A phenylalanine on one of the target's helices was the most distinctive feature of this site, offering an aromatic face among nonpolar and charged neighbours. The target was a nucleotidyltransferase domain-containing protein from Thermoleophilia, and the binder was an 81-residue minibinder with two helices. All structures and effects on binding here were computed, not measured.

Target sequence: MRETGGVTKVDAGTSVPPIGALERDRLARALDRDHVVAGMLFGSQAAGHAGALSDIDIAVWLDPELPGEERIALRRDLSLAAIEALGTDEIDMVVLNGAPPLLRHRVLAGGTRLFDRDPRARVRLETKAMLDYFDTAPLRQVLAAGRRRRIEEERFGRR

Starting binder: HESEAEQIEVEQLDRRLQELIEIAEEVDEAEDEIFAAEYAGDDGADDIRRRYRRLRRRAKRALRRIERMLDRIDARERRRR

Predicted complex (target, then binder):
Amino acid sequence: MRETGGVTKVDAGTSVPPIGALERDRLARALDRDHVVAGMLFGSQAAGHAGALSDIDIAVWLDPELPGEERIALRRDLSLAAIEALGTDEIDMVVLNGAPPLLRHRVLAGGTRLFDRDPRARVRLETKAMLDYFDTAPLRQVLAAGRRRRIEEERFGRR
Amino acid sequence: HESEAEQIEVEQLDRRLQELIEIAEEVDEAEDEIFAAEYAGDDGADDIRRRYRRLRRRAKRALRRIERMLDRIDARERRRR
């Protein structure tokens, strides 16, 4: 039987665990500030399948009345706060207000809430996101069908 | 500032929204099952398609209830201004 250091005991089958309760609390406190409606974790960290190269995926709802320049600046400031709170720069900060409907739905369906500063505003934003999501459903089915056809053509029609 | 009744109303909306999100997840799962069955040529997809259509109608009704609740809240707030 061949063995390589601690690989069979340490690296095999190991996924990076989700950030713990203390890290979540630090993150929530860092992001819970003026003009931020709510925050969530999503992606592989929320699902427990994070790999060694996976970013920590963070999503926020911002104040819908915030002007675009201030929104951009706030996104940057929140990203810096998250990096400081978690001690890593491997984070991805998504502002849900301008995100595509499919991404918003993935966050809502699979995410874990960090904080909810303004529940009324959040419910309104998330309801609108669900409206937009259902409006795009026929388009998603058409795009998926087109992708299937291209894959099959690539396998048989390449020359 | 908001009354206790208004806070309860938002909590009720939030619960309905969470229920809608759960239904939407079932719709998404049914879509994935339909896609997998069609790719494999599986005849069992008809049962999945019927369930998908039922779930989607249910989700649409739930969504319209939430929209009506929000419209009433918005109308009430406009009258206060």
């Amino acid at each position: 039987m061949r063995e390589t250091g601690g690989v069979t005991k340490v690296d095999a089958g190991t996924s990076v665990p989700p950030i713990g309760a203390l890290e979540r609390d630090r993150l929530a406190r860092a992001l819970d500030r003026d003009h931020v409606v709510a925050g969530m974790l999503f992606g592989s960290q929320a699902a427990g399948h994070a790999g060694a190269l996976s970013d920590i995926d963070i999503a926020v709802w911002l104040d819908p009345e915030l002007p675009g320049e201030e929104r951009i600046a706030l996104r940057r400031d929140l990203s810096l706060a998250a990096i400081e709170a978690l001690g890593t720069d491997e984070i991805d900060m998504v502002v849900l207000n301008g995100a595509p409907p499919l991404l918003r739905h993935r966050v809502l369906a699979g995410g874990t809430r960090l904080f909810d500063r303004d529940p009324r505003a959040r419910v309104r934003l998330e309801t609108k996101a669900m409206l937009d999501y259902f409006d795009t459903a026929p388009l998603r089915q058409v795009l998926a069908a087109g992708r299937r056809r291209r894959i099959e053509e690539e396998r048989f029609g390449r020359r | 500032h908001e009354s206790e009744a208004e806070q309860i109303e938002v909590e009720q909306l939030d619960r309905r929204l969470q229920e809608l999100i759960e239904i939407a997840e079932e719709v998404d799962e049914a879509e994935d099952e339909i896609f997998a069955a069609e790719y494999a040529g599986d005849d069992g997809a008809d049962d999945i398609r019927r369930r998908y259509r039922r779930l989607r109608r249910r989700a649409k009704r739930a969504l319209r209830r939430i929209e009506r609740m929000l419209d009433r809240i918005d109308a009430r707030e406009r009258r206060r201004r």

Below, residues numbered above 100 belong to the target, and the rest to the binder. That phenylalanine, F134, initially met L20 and A24 from the binder's first helix and A59 and L63 from its second. Each variant was made from the best design so far, which I'll call the template.

Swapping in I to Y at position 21 and L to F at position 63 was predicted to give a weaker binder. I21 had rested against L108, A109 and M130; the tyrosine gave up A109 and hydrogen-bonded to E126. Across the binder, F63 kept L131 but traded F134 for T127. The rings may have fitted less well than the aliphatic side chains, though neither could be blamed alone.

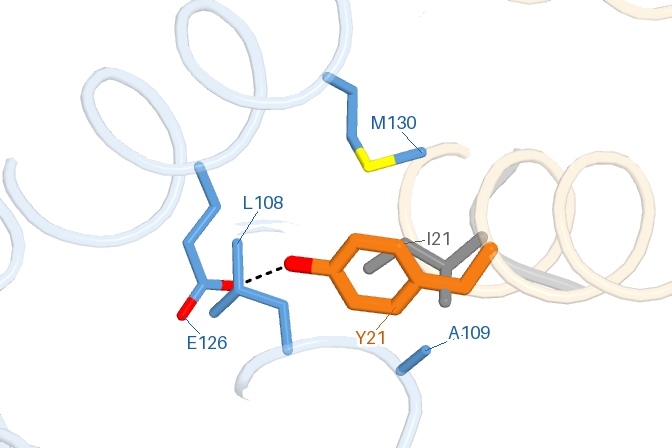
I to Y at position 21 near L108, A109, E126 and M130, with the old side chain gray, the new one orange and target residues blue. In every panel, a dashed line is a polar contact in that particular model; the text follows the consensus of the predictions, so the two can differ.

Versus the template, R to K at position 56 bound equally well in the model. This second-helix arginine had only grazed F134 and A137, and the lysine only grazed Q141. With the charge preserved and so little contact, there was probably little at stake.

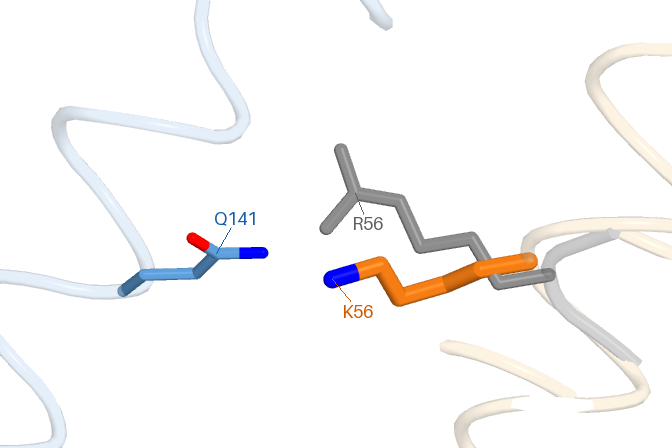
R to K at position 56 near Q141, with the old binder laid onto the new pose.

For E to D at position 77, computed binding was essentially unaltered. Near the end of the second helix, the shorter acid still formed a salt bridge with R120, suggesting that the flexible arginine could accommodate either length.

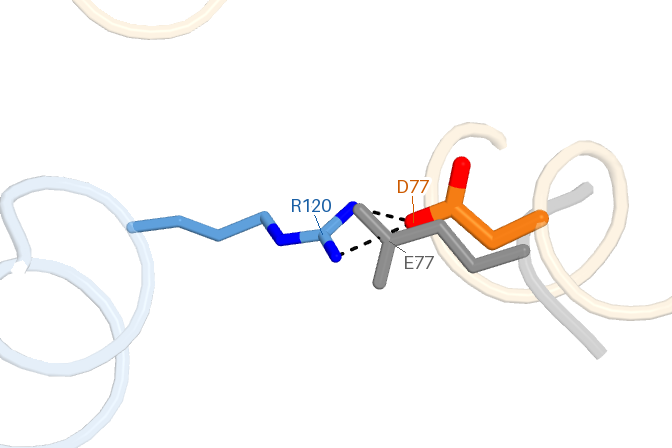
E to D at position 77 beside R120, with the old binder laid onto the new pose.

Putting in L to F at position 17 left a weaker binder, by prediction. In the first helix, the leucine had lain against V123 and E126. The ring kept E126 but exchanged V123 for M130, while the E6–R120 salt bridge and the contact of A24 with F134 disappeared. The cost may have come from these wider adjustments.

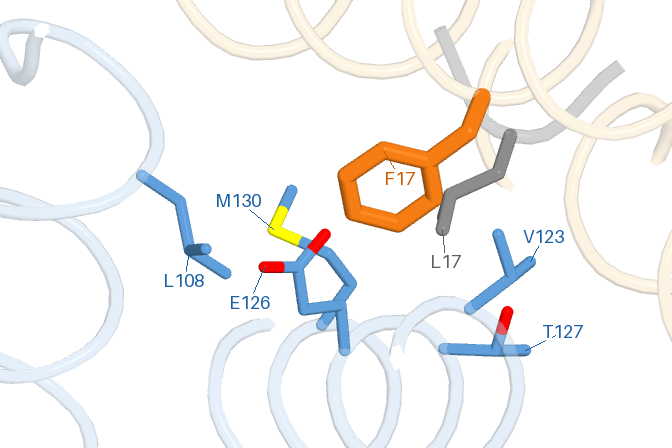
L to F at position 17 among L108, V123, E126, T127 and M130.

A variant combining E to L at position 25 with R to Q at position 81 was expected to bind as well as the template. Leucine leaned on A109 just as glutamate had, so a greasier side chain found no new partner. Position 81, at the binder's tip, had no lasting contact in either form.

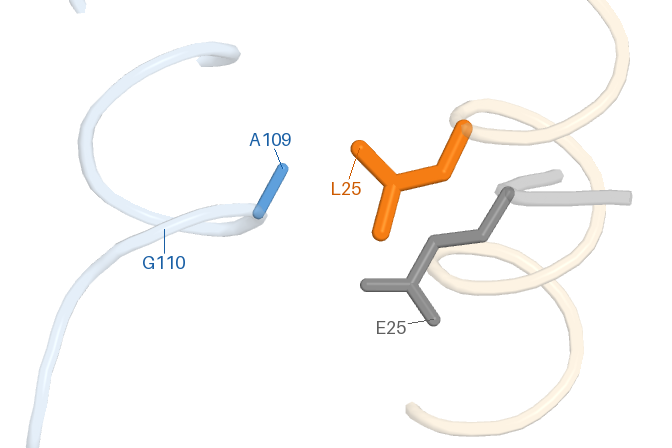
E to L at position 25 beside A109 and G110.

The calculation for L to Q at positions 17 and 70 together gave far weaker binding. These leucines, one on each helix, had covered V123, E126 and T127. The variant could not be placed reliably on the target, so its contacts were unknown. Losing nonpolar surface on both helices at once was a plausible cause.

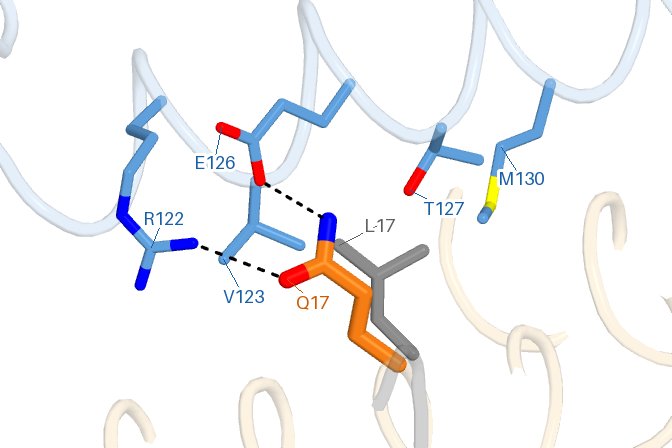
L to Q at position 17, shown with R122, V123, E126, T127 and M130.

Swapping in L to D at position 70 left an equally good binder in the prediction. The contact with T127 went, but the aspartate settled against R124 and formed a salt bridge, which perhaps compensated. Position 70 evidently did not require a hydrophobic residue.

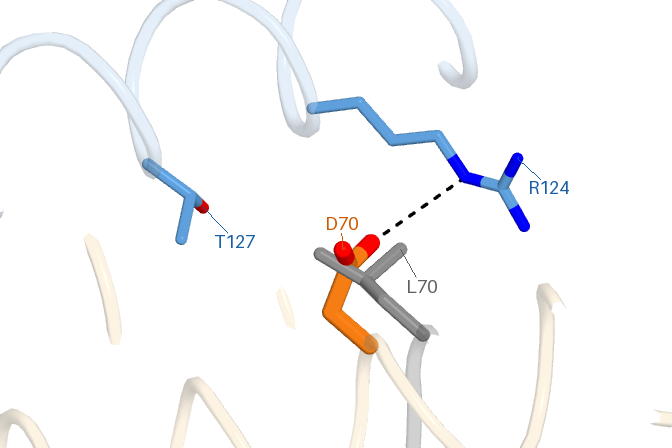
L to D at position 70 near R124 and T127.

Against the template, L to P at position 17 was modelled to bind worse. Proline lost V123 and merely brushed E126. It also lacks the backbone NH that a helix relies on, and distortion might explain why E6, E25 and L70 lost contacts. New ones from D14, R56 and K60 did not make up the difference.

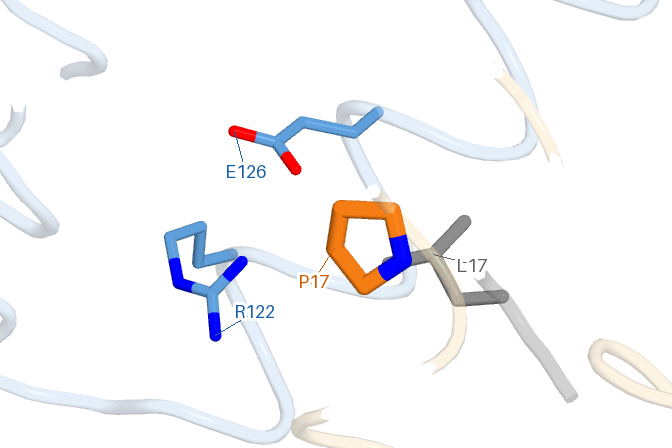
L to P at position 17 near R122 and E126, with the old binder laid onto the new pose.

With E to S at position 2 and L to Y at position 17, predicted binding stayed about the same. The loop residue E2 had hardly reached R120, and serine made no persistent contact. Like phenylalanine, Y17 lost V123, but it hydrogen-bonded to E126 as well as lying against it. That bond may explain why this ring was tolerated, although the second mutation clouded the comparison.

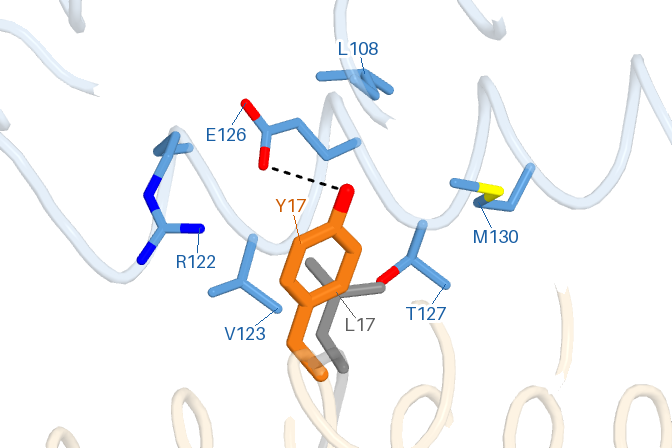
L to Y at position 17 among L108, R122, V123, E126, T127 and M130.

Introducing E to S at position 25 and A to W at position 59 produced an equally good binder, as computed. Serine all but let go of A109. Tryptophan kept the alanine's contact with F134 and extended to Y133, but A24 lost F134 and E67 lost L131. The gains and losses may simply have cancelled.

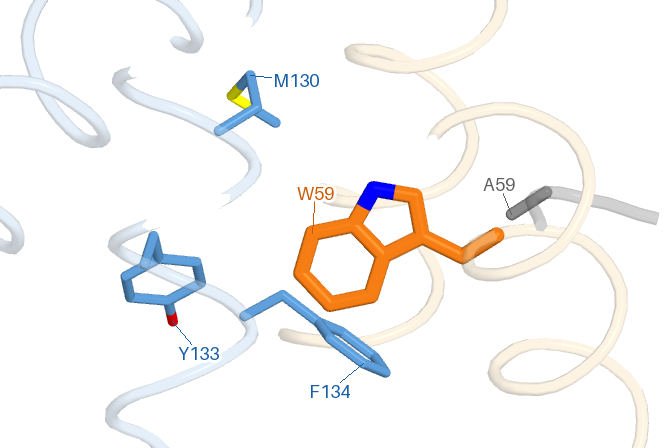
A to W at position 59 beside M130, Y133 and F134.

Relative to the template, D to W at position 14 plus L to R at position 70 was predicted to bind far worse. D14 had formed a salt bridge with R122 and touched V123, while L70 had met T127. No trustworthy pose emerged. Removing an acid and adding a base near the target's arginines could have been unfavourable, as could the tryptophan's bulk, but the effects were not separable.

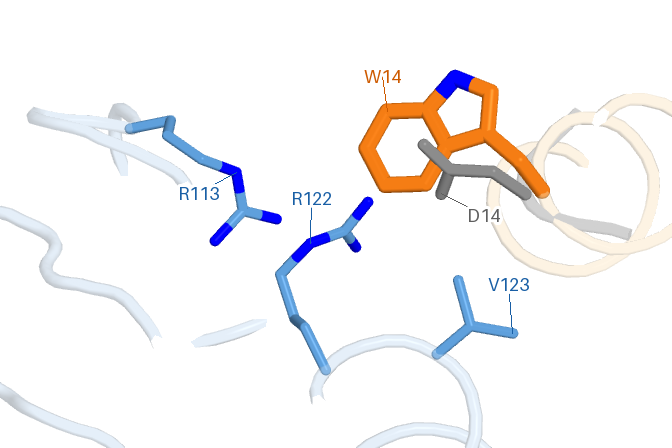
D to W at position 14 near R113, R122 and V123, with the variant laid onto the earlier design's pose.

For A to S at position 24 with E to R at position 31, the computed result was far tighter binding. Both sat in the first helix. Serine kept the alanine's contact with F134 and also touched and hydrogen-bonded to H105, which D28 released. R31 gave up the glutamate's salt bridge to R140 and only skimmed Y133. Meanwhile K60 came to lie along L131 and F134 and paired with D135, though E6 lost R120 and L20 lost M130.

A small hydroxyl seemed well suited to a spot between an aromatic ring and a histidine, and the engagement of K60 may have helped too. Neither mutation was tried alone, so the credit belonged to the pair, and this variant became the template.

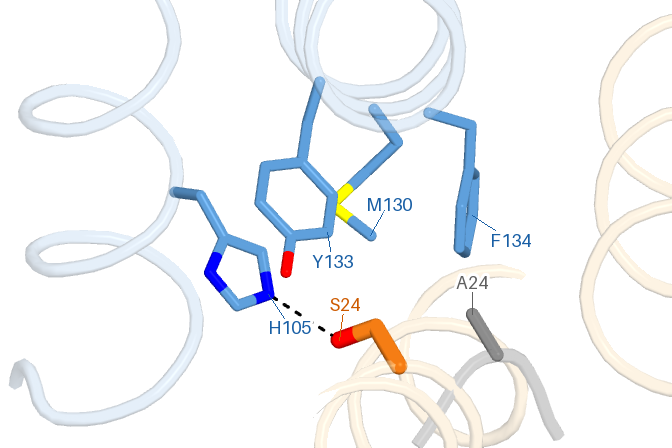
A to S at position 24 among H105, M130, Y133 and F134.

Swapping in A to T at position 59 made a stronger binder in the model. Threonine sat against F134 as alanine had, while S24 lay less closely against H105. No new partner explained the gain, though a slightly larger side chain may have fitted the ring more snugly without tryptophan's bulk. This mutation was carried into the template too.

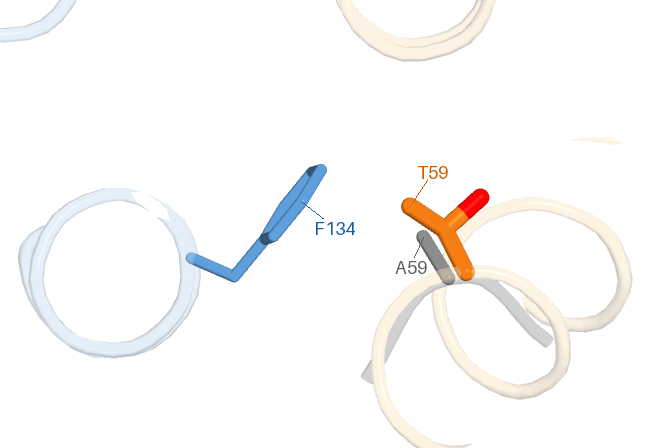
A to T at position 59 beside F134.

Versus that template, D to P at position 46 with R to H at position 64 was expected to bind worse. Position 46 had no stable contact before or after, but R64 had rested on L131, and histidine did not. The binder shifted: V27 left F134, V10 moved from P119 to V123, and L17 moved from V123 to M130. Either the shorter side chain or a proline in the second helix could have been responsible.

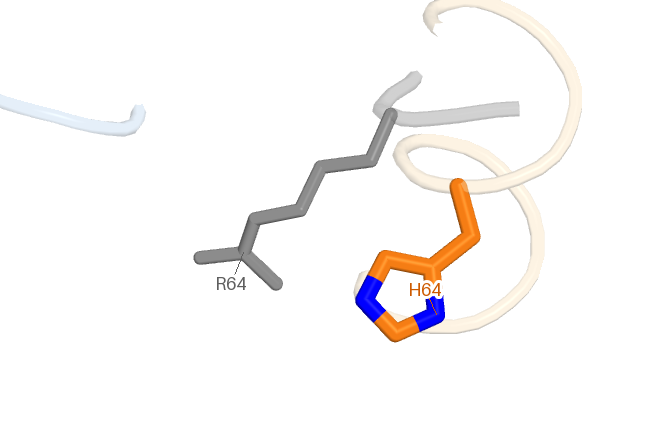
R to H at position 64, with the old binder laid onto the new pose and no target residue close enough to draw.

Computed binding for E to N at position 2 was effectively unchanged. In this template E2 formed a salt bridge with R120, and asparagine lost it. A charge pair from a loose terminus was probably worth little, especially with other acids facing the same arginine.

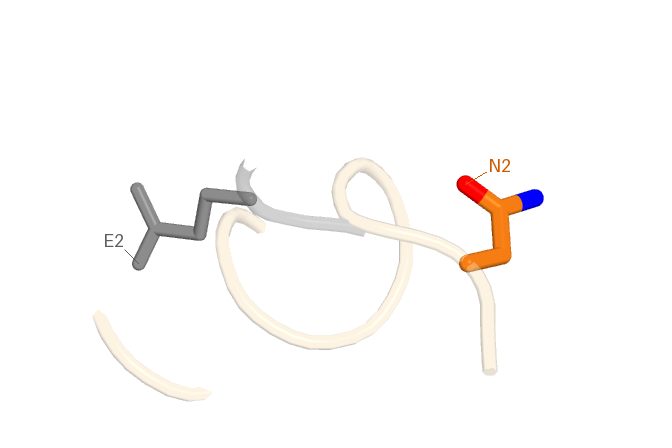
E to N at position 2, with the old binder laid onto the new pose and no target residue close enough to draw.

Making F to M at position 35 left an equally good binder, according to the prediction. The first-helix phenylalanine had touched V142, whereas methionine held no consistent contact. This edge of the site apparently contributed little.

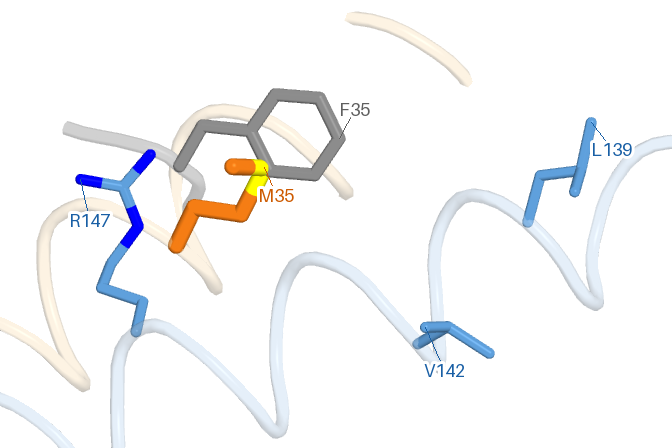
F to M at position 35 near L139, V142 and R147.

Compared with the template, K to N at position 60 was modelled to bind worse. Lysine had laid its carbon chain across L131 and F134 and offered its charge to D135. The short, neutral asparagine did neither, and the binder shifted, with V27 again leaving F134. Both length and charge probably mattered here.

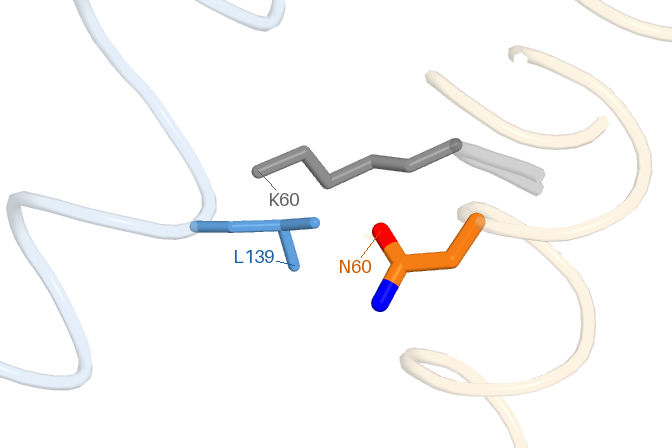
K to N at position 60 near L139, with the old binder laid onto the new pose.

The best design overall therefore carried A to S at position 24, E to R at position 31 and A to T at position 59. It had a confidently modelled interface and was predicted to bind far better than the start.

Final binder: HESEAEQIEVEQLDRRLQELIEISEEVDEARDEIFAAEYAGDDGADDIRRRYRRLRRRTKRALRRIERMLDRIDARERRRR

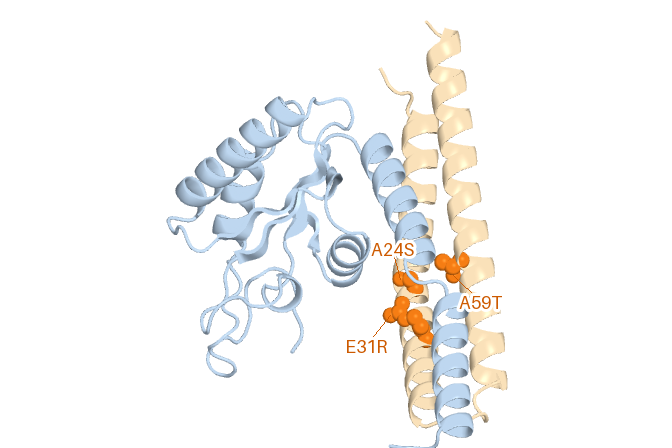
The whole final complex, with the target pale blue, the binder pale orange and side chains that differ from the start as orange spheres.

Taken together, the predictions favoured enclosing F134 from both helices. That meant a small serine at 24 reaching H105, introduced alongside an arginine at 31 that ultimately hydrogen-bonded to Y133; a compact threonine at 59; and a long, positive lysine at 60 spanning L131, F134 and D135. They also favoured keeping aliphatic residues at 17, 21 and 63 over the stretch from V123 to F134, although tyrosine was tolerated at 17. Acids suited the arginine-rich end, where D14 met R113 and R122, and D71, D74 and E77 faced R120 or R124. Position 70 accepted leucine or aspartate, and positions 2, 25, 35, 56 and 81 tolerated the changes tried.

The changes to avoid, on these predictions, were proline or phenylalanine at 17 and a short, neutral side chain at 60. So were several pairs whose members could not be judged separately: aromatics at 21 and 63, glutamines at 17 and 70, tryptophan at 14 with arginine at 70, and proline at 46 with histidine at 64.